# Side-chain replacements in a minibinder against Bacteroides acyl carrier protein

The target was acyl carrier protein from Bacteroides, and the starting design was an 84-residue minibinder. All structures and outcomes here came from computation, and none was confirmed by experiment.

Target sequence: MTDIKEFVTEYIQREYTVPEDVDIMTLNYIEAGYIDSMAFIQFISTIEDEYDIEFEVEDIENPKLRIVGKLIDFIQAKIDEQH

Starting design: SPNLTPEERERRAKLIRILERLIRKSDKPIPEIIIKAALKIAEETAEELTEEEREALIAVATKLTKVNGKALPEETAKLKKALQ

The predicted pose of the binder on its target:
């Protein structure tokens, strides 16, 4: 199982340019405009495959999923809940 | 390219399955980001959808009409039209 922080931050930095003066853990990647609707579902799909978890609609509504550091915590909680 | 590679087609099929799964399990209004994702898939690939994929997206459109009401009438209408 890949380190969650490494997986999430490398995904974002590989696909999108994040300025070096931005603390990535506090980044709202939706509001910043990095990820559109289809890319967001692709990102969710990639996370689900890596960690063998399933997100629900209620999770997607949760503001935590929009901020990198909180998304990392949310993924860990989902793993704990579903494994 | 207007034609999907095998990899792009597999990714699209997976996205459609995830959208259907998310929508099937909820009686609550569907988040706008999901509606927009479904619309983008339908508009970009309408002529290349398999019958199964088309049926899945029609189920999405039907659910959106029932659950979201008039929240995103233009997007919902475009989705239904793309799938006819």

The binder engaged the target through its first two helices and the loop between them. On helix 1, Leu15 and Leu19 met target Ile41, Ile18 met target Ser45, and Arg21 paired with target Glu48. Binder Leu22, Pro31 and Ile34 gathered around target Ile60. On helix 2, Ile33 lay against target Phe40, Ala37 against target Ser37, and Lys40 paired with target Asp36.

Every replacement below was made in the binder. Each variant was built from, and compared with, the best design up to that point, called the parent sequence.

## Variant 1

With Arg11→Val/Lys28→Ser/Glu44→Gln, predicted binding held steady. Val11 only grazed target Gln42, where arginine had packed, and Ser28 replaced a salt bridge to target Glu58 with a hydrogen bond. Position 44 remained at the fringe of target Met38. Neither original long side chain seemed essential, and the parent sequence stayed.

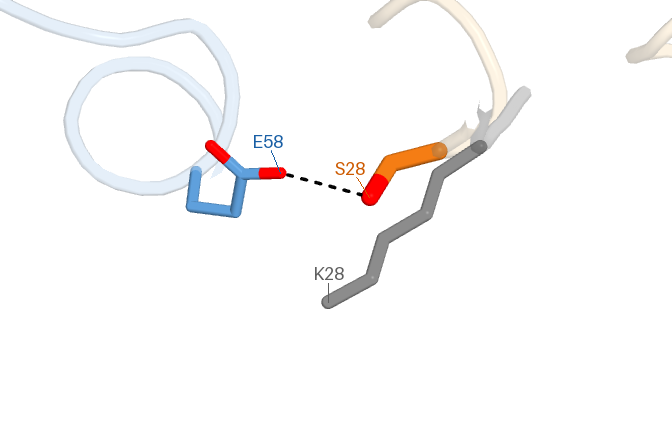
Lys28→Ser beside target Glu58, with the old side chain gray, the new one orange and target residues blue. Here and below, any dashes link polar atoms that lie close in one sampled model; the text goes by what most predictions agree on, which may be fewer bonds.

## Variant 2

Ile18→His/Ala37→Gln was likely, relative to the parent sequence, very detrimental to binding. The variant could not be placed reliably on the target, so its contacts were unknown. Ile18 had packed against target Ser45, and Ala37 had sat close enough to target Ser37 for a backbone hydrogen bond. Larger polar groups may have fitted poorly at either site.

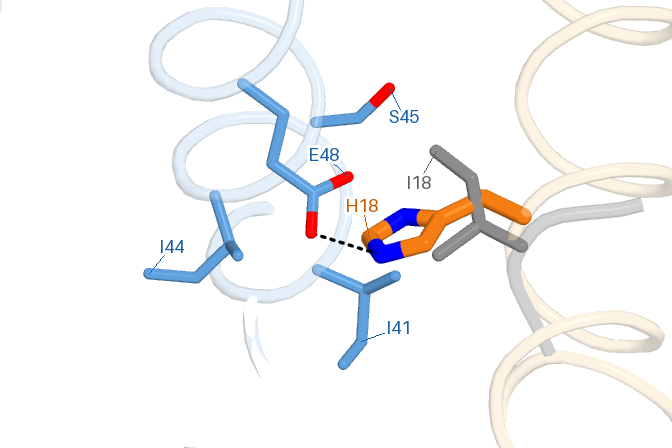
Ile18→His with target Ile41, Ile44, Ser45 and Glu48.

## Variant 3

For Leu15→Arg/Leu22→Ile/Glu74→Gln, the computed verdict was impaired binding. Arg15 kept leucine's contacts and added a hydrogen bond to target Gln42, but placed a charge beside the nonpolar target Met38 and Ile41. Ile22 shifted from target Glu56 and Ile60 to Val57. Either could have been costly, while position 74 made no lasting contact.

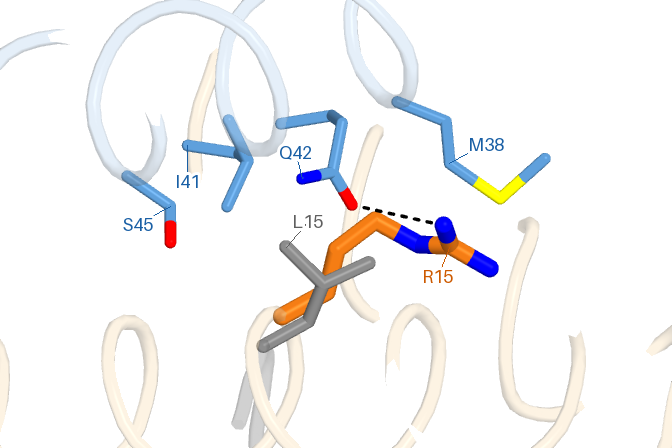
Leu15→Arg with target Met38, Ile41, Gln42 and Ser45.

## Variant 4

Introducing Arg21→Lys/Lys25→Pro gave much looser predicted binding. No dependable pose emerged. Arg21 had bridged to target Glu48 while hydrogen-bonding to the backbone of target Phe55, a double role that lysine's single amino group might struggle to fill. Lys25 had only brushed target Glu56, but proline could have distorted the end of helix 1.

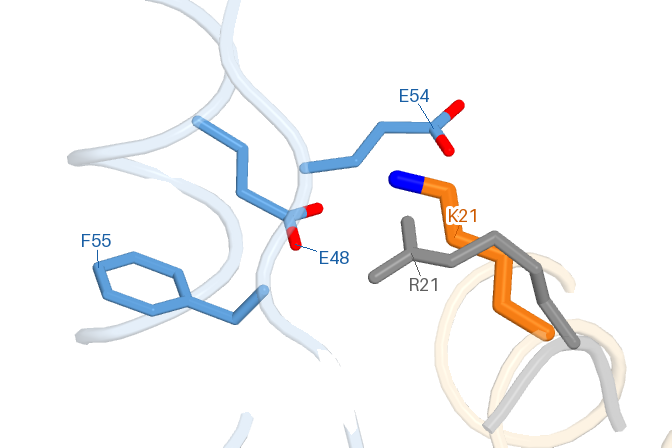
Arg21→Lys near target Glu48, Glu54 and Phe55, with the variant laid onto the earlier design's pose.

## Variant 5

Ser26→Leu/Ile33→Asp/Ile34→Leu was expected to be detrimental to binding. Asp33 gained a hydrogen bond to target Ser37 and a salt bridge to target Arg66, but gave up packing on target Phe40. Leu34 moved from target Ile60 to Ile41, while position 26 stayed on target Val57. Binder Ala37 lost its backbone hydrogen bond. The new polar contacts apparently did not make up for the disturbed fit.

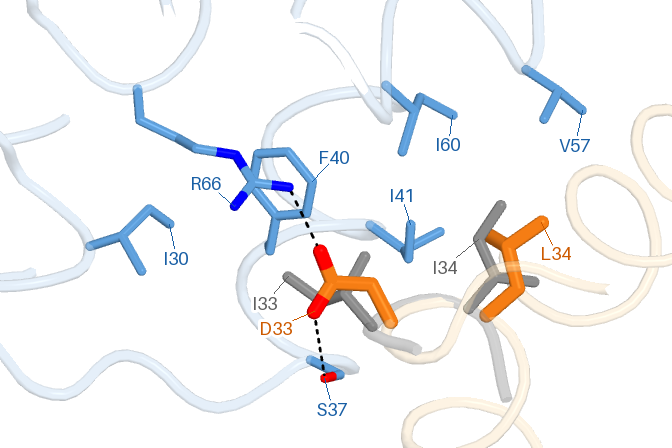
Ile33→Asp/Ile34→Leu with target residues including Ser37, Phe40, Ile41, Ile60 and Arg66.

## Variant 6

The modelled verdict on Ile18→Val/Lys28→Arg was improved binding. The shorter Val18 packed on target Ile41 instead of Ser45, plausibly a better partner for a hydrocarbon side chain. In the loop, Arg28 formed its salt bridge with target Glu61, whereas lysine had used Glu58. Their contributions could not be separated, and both entered the parent sequence.

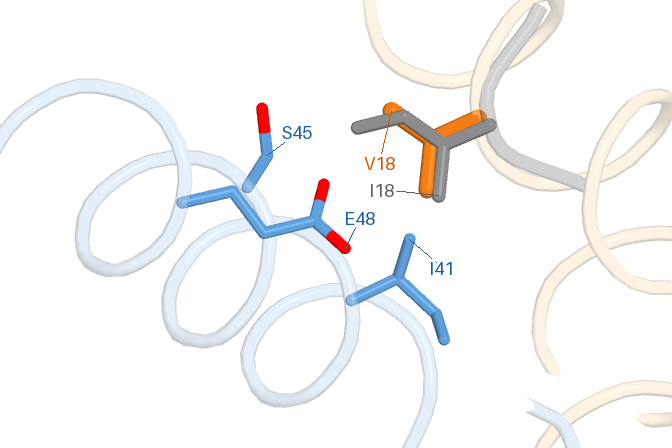
Ile18→Val with target Ile41, Ser45 and Glu48.

## Variant 7

With Leu15→Ile/Arg21→Asn/Ile41→Phe, predicted binding loosened sharply. Asn21 hydrogen-bonded to target Glu54 but lost arginine's links to target Glu48 and the Phe55 backbone, as might be expected of a short, neutral side chain. Ile15 touched target Met38 and Gln42 but left target Ile41, and binder Phe41 stayed on target Met38. The lost arginine network was a plausible cause, though not an isolated one.

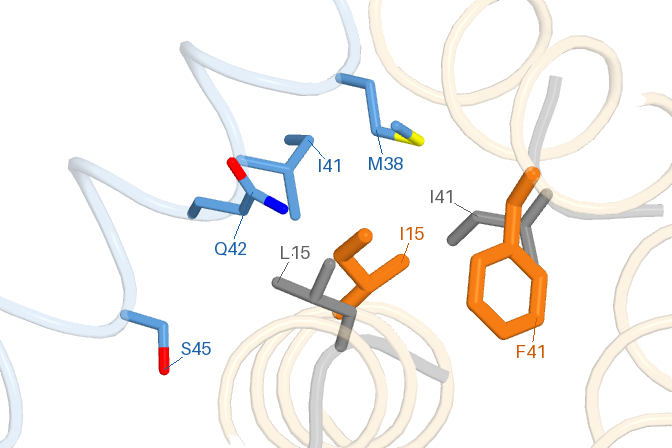
Leu15→Ile/Ile41→Phe with target Met38, Ile41, Gln42 and Ser45.

## Variant 8

Leu19→Ile/Lys36→Gln was likely beneficial for binding relative to the parent sequence. Ile19 packed on target Ile41 as leucine had, and position 36 still only skimmed target Ser37. Elsewhere, binder Lys25 gained a salt bridge to target Glu56. A subtle change in seating was possible, but contacts at the replaced sites did not explain the gain. Both replacements were carried forward.

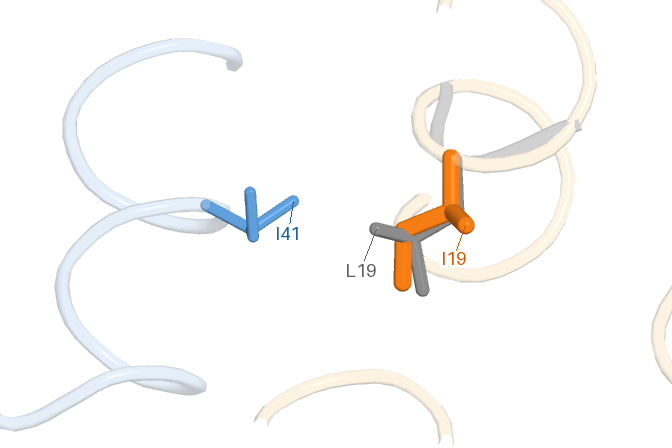
Leu19→Ile beside target Ile41.

## Variant 9

For Ala37→Leu/Lys40→Ala, the predicted verdict was a large impairment. Leu37 reached target Met38 and Ile41 but lost the backbone hydrogen bond to target Ser37. Ala40 gave up the salt bridge to target Asp36 and most of the packing on target Met38. Binder Val18 and Ile19 also came off target Ile41, suggesting that bulk at position 37 wedged the surfaces apart.

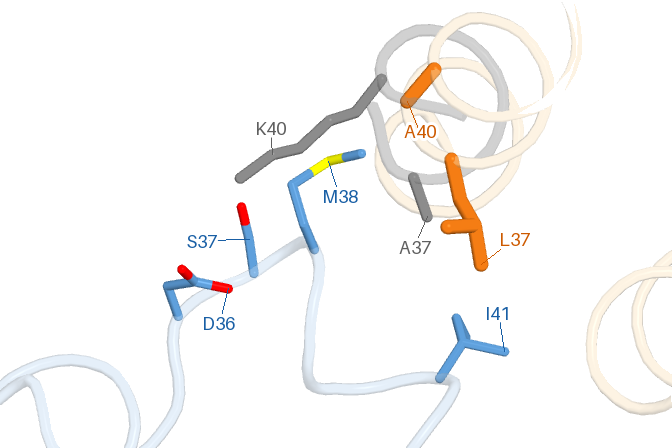
Ala37→Leu/Lys40→Ala with target Asp36, Ser37, Met38 and Ile41.

## Variant 10

Introducing Arg11→Met/Arg28→Asp/Ile34→Phe gave far looser computed binding. Met11 still packed on target Gln42. Asp28 lost arginine's contacts with target Glu58 and Glu61, whose negative charges would tend to repel it. Phe34 spanned target Ile41 and Ile60, but binder Pro31 lost its contact with that Ile60. Charge reversal and crowding were both reasonable suspects.

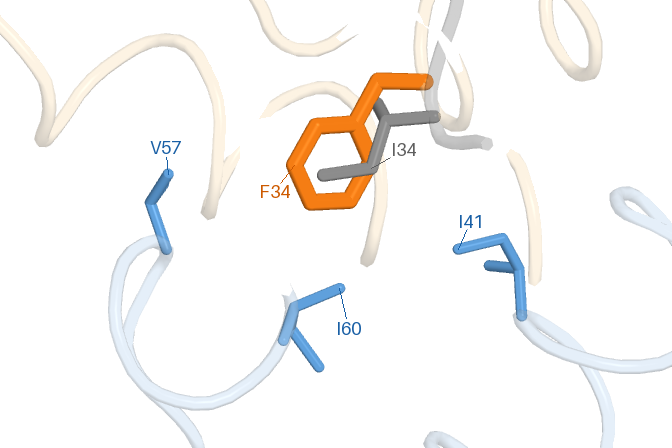
Ile34→Phe with target Ile41, Val57 and Ile60.

## Variant 11

Lys14→Leu/Leu15→Ile/Glu48→Asp was expected to benefit binding. Leu14 exchanged a salt bridge with target Asp49 for packing on target Ser45. Ile15 covered target Met38 as well as Ile41 and Gln42, while binder position 48 stayed clear of the interface. Binder Arg11 gained a hydrogen bond to target Gln42, and Arg21 a salt bridge to target Glu54, suggesting a better-seated helix 1.

All three joined the parent sequence. Ile15 had also appeared in variant 7, so that loss probably owed more to the accompanying replacements.

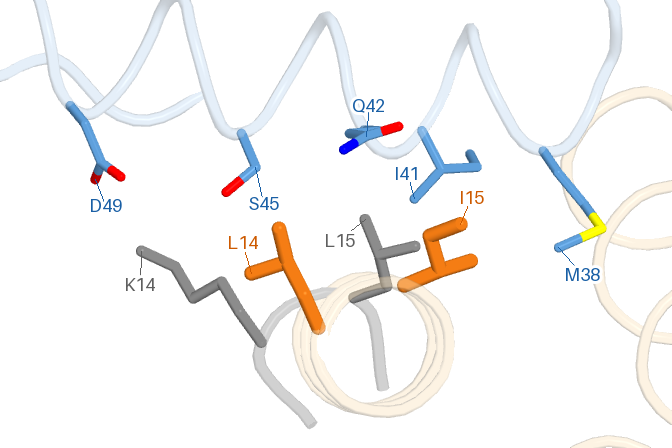
Lys14→Leu/Leu15→Ile with target Met38, Ile41, Gln42, Ser45 and Asp49.

## Variant 12

The computed verdict on Ile15→Phe/Ile23→Glu was severely impaired binding. Phe15 kept only target Ile41, losing target Met38 and Gln42, and Glu23 lost a faint contact with target Val57. Binder Ile19 left target Ile41, and the Ala37 backbone hydrogen bond disappeared. The rigid ring may have been too bulky, although the added negative charge could also have hurt.

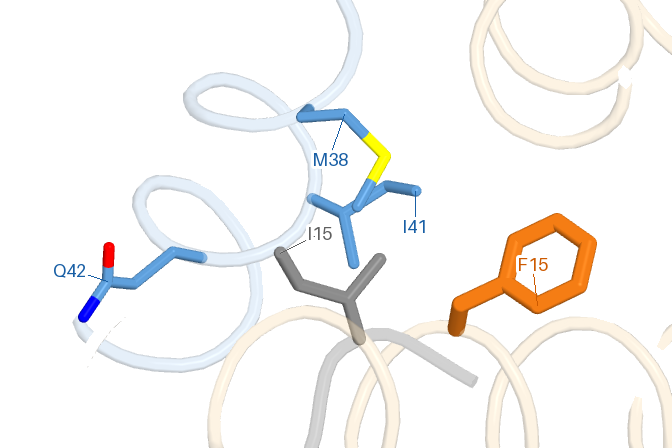
Ile15→Phe with target Met38, Ile41 and Gln42.

## Variant 13

With Ile15→Arg/Ser26→Leu/Arg28→Lys, predicted binding became much looser. Arg15 again hydrogen-bonded to target Gln42, but binder Arg11 lost its own bond there, and Leu14 and Val18 slipped off their partners. Leu26 remained on target Val57, and Lys28 kept the bridge to target Glu61 without packing on Glu58. As in variant 3, a charge at position 15 may have suited the nonpolar patch poorly.

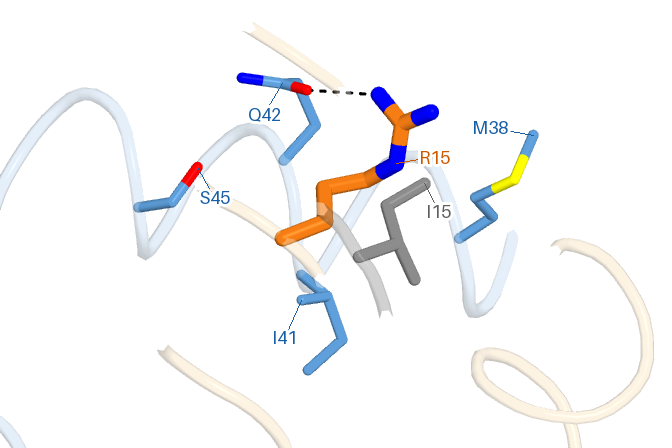
Ile15→Arg with target Met38, Ile41, Gln42 and Ser45.

## Variant 14

Arg11→Glu/Arg21→His was likely detrimental to binding relative to the parent sequence. Glu11 packed on target Gln42 without the hydrogen bond. His21 made a hydrogen bond to target Glu54 in place of salt bridges to target Glu48 and Glu54 and the bond to the Phe55 backbone. Histidine, shorter and mostly neutral, seemed a weak substitute on this acidic surface.

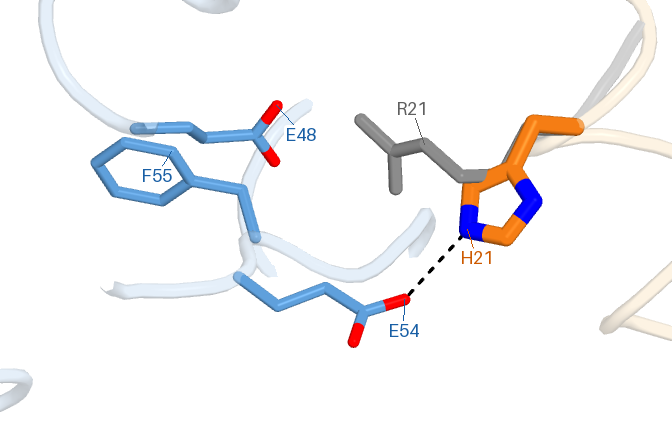
Arg21→His with target Glu48, Glu54 and Phe55.

## Variant 15

For Leu14→Met/Ile41→Val, the modelled verdict was essentially no change in binding. Met14 packed on target Gln42 instead of Ser45, and binder Val41 retained the contact with target Met38. Binder Arg12 also reached that methionine, while Lys25 lost its bridge to target Glu56. Both sites appeared to tolerate modest nonpolar exchanges, and the parent sequence was retained.

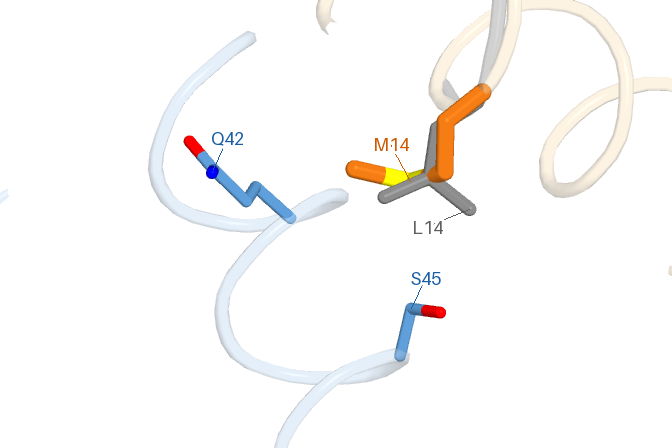
Leu14→Met with target Gln42 and Ser45.

## Variant 16

Introducing Pro31→Ser/Ile33→Leu gave looser predicted binding. Proline had packed against target Val57, Ile60 and Glu61, whereas serine only brushed the latter two. Leu33 kept target Ser37 and Phe40 but lost target Ile30. Both replacements reduced nonpolar contact, and removing proline may also have made the loop more flexible.

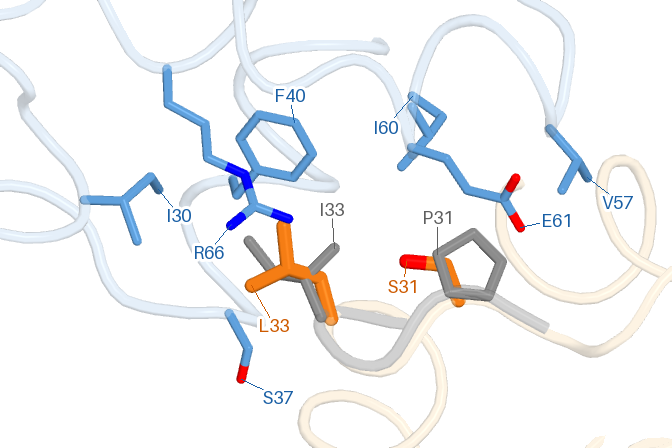
Pro31→Ser/Ile33→Leu with target residues including Ile30, Phe40, Val57, Ile60 and Glu61.

## Variant 17

Arg21→Pro/Leu22→Ile was expected to be strongly detrimental to binding. Pro21 retained none of arginine's contacts and, lacking a backbone NH, probably disrupted helix 1. Ile22 held target Ile60 but lost target Glu56. Binder Leu14, Lys25 and Ile33 each lost a partner too, consistent with a disturbance spreading along the interface.

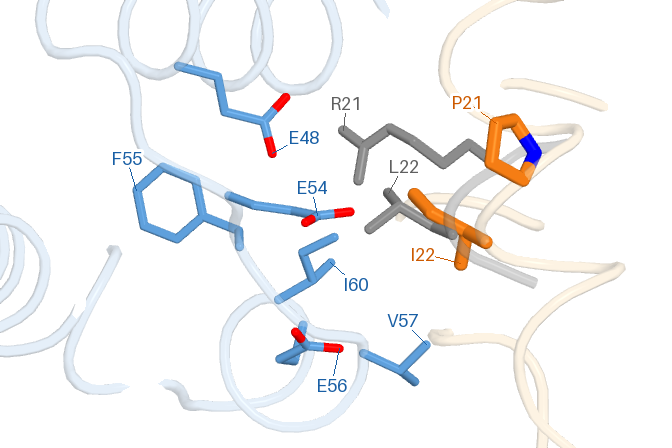
Arg21→Pro/Leu22→Ile with target Glu48, Glu54, Phe55, Glu56, Val57 and Ile60.

## Variant 18

The predicted verdict on Lys25→Tyr/Pro31→Ile was greatly impaired binding. Tyr25 packed on target Val57 at the expense of salt bridges to target Glu54 and Glu56. Ile31 kept no stable contact, suggesting that hydrophobicity alone could not replace proline's shape. Contacts shifted as far away as binder Arg11 and Leu14.

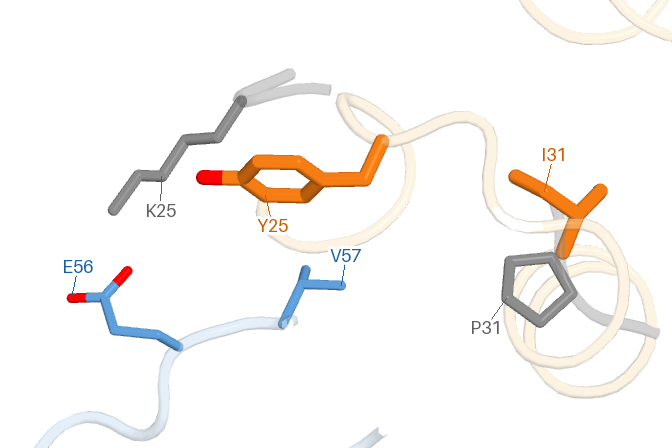
Lys25→Tyr/Pro31→Ile near target Glu56 and Val57, with the old binder laid onto the new pose.

## Variant 19

With Arg11→Ser/Val18→Asn/Ile33→Ser, computed binding loosened greatly. Ser11 kept a hydrogen bond to target Gln42, and Asn18 bonded to target Ser45 and Glu48 but left target Ile41. Ser33 lost isoleucine's packing on target Ile30, Ser37 and Phe40, and binder Ile34 and Ala37 also lost contacts. The added hydrogen bonds apparently could not repay the lost nonpolar packing.

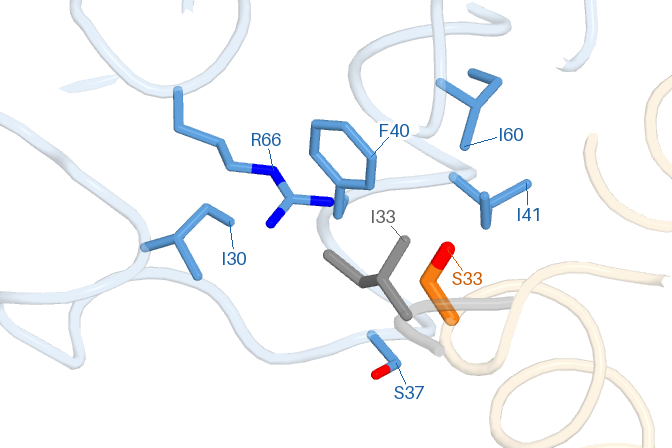
Ile33→Ser with target residues including Ile30, Ser37, Phe40, Ile41 and Ile60.

## The final design

Variant 11 was the best overall, with a confidently modelled interface and predicted binding far better than that of the starting design. It carried Lys14→Leu/Leu15→Ile/Ile18→Val/Leu19→Ile/Lys28→Arg/Lys36→Gln/Glu48→Asp.

Final sequence: SPNLTPEERERRALIIRVIERLIRKSDRPIPEIIIQAALKIAEETAEDLTEEEREALIAVATKLTKVNGKALPEETAKLKKALQ

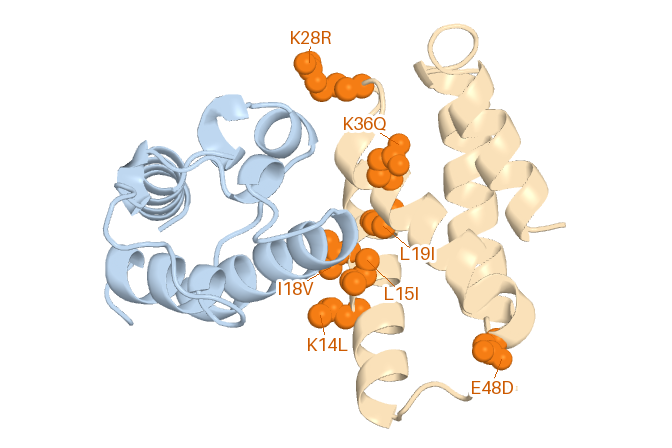
The whole final complex, with the target pale blue, the binder pale orange and side chains that differ from the start as orange spheres.

## What the predictions favored

Because every variant combined replacements, the preferences at individual positions remained inferences.

At the center, the predictions favored medium-sized aliphatic side chains. Binder Ile15, Val18 and Ile19 covered target Ile41, while Leu22, Pro31 and Ile34 surrounded target Ile60. Binder Ile33 covered target Ile30 and Phe40, and the small Ala37 allowed a backbone hydrogen bond to target Ser37.

Around this core, they favored positive charges facing the target's acidic residues: binder Arg21 toward Glu48 and Glu54, Lys25 toward Glu54 and Glu56, Arg28 toward Glu61, and Lys40 toward Asp36. Arg21 also reached the target Phe55 backbone, and every variant lacking it fared worse. There was more latitude at binder positions 11, 14 and 41, where valine, methionine and valine, respectively, were tolerated.

The predictions argued against polar or charged groups at binder positions 15, 18 and 33, even when they made new hydrogen bonds. They also disfavored aromatic rings at 15 and 34, larger side chains at 37, a negative charge at 28, proline at 21 or 25 in helix 1, and the loss of the loop's Pro31.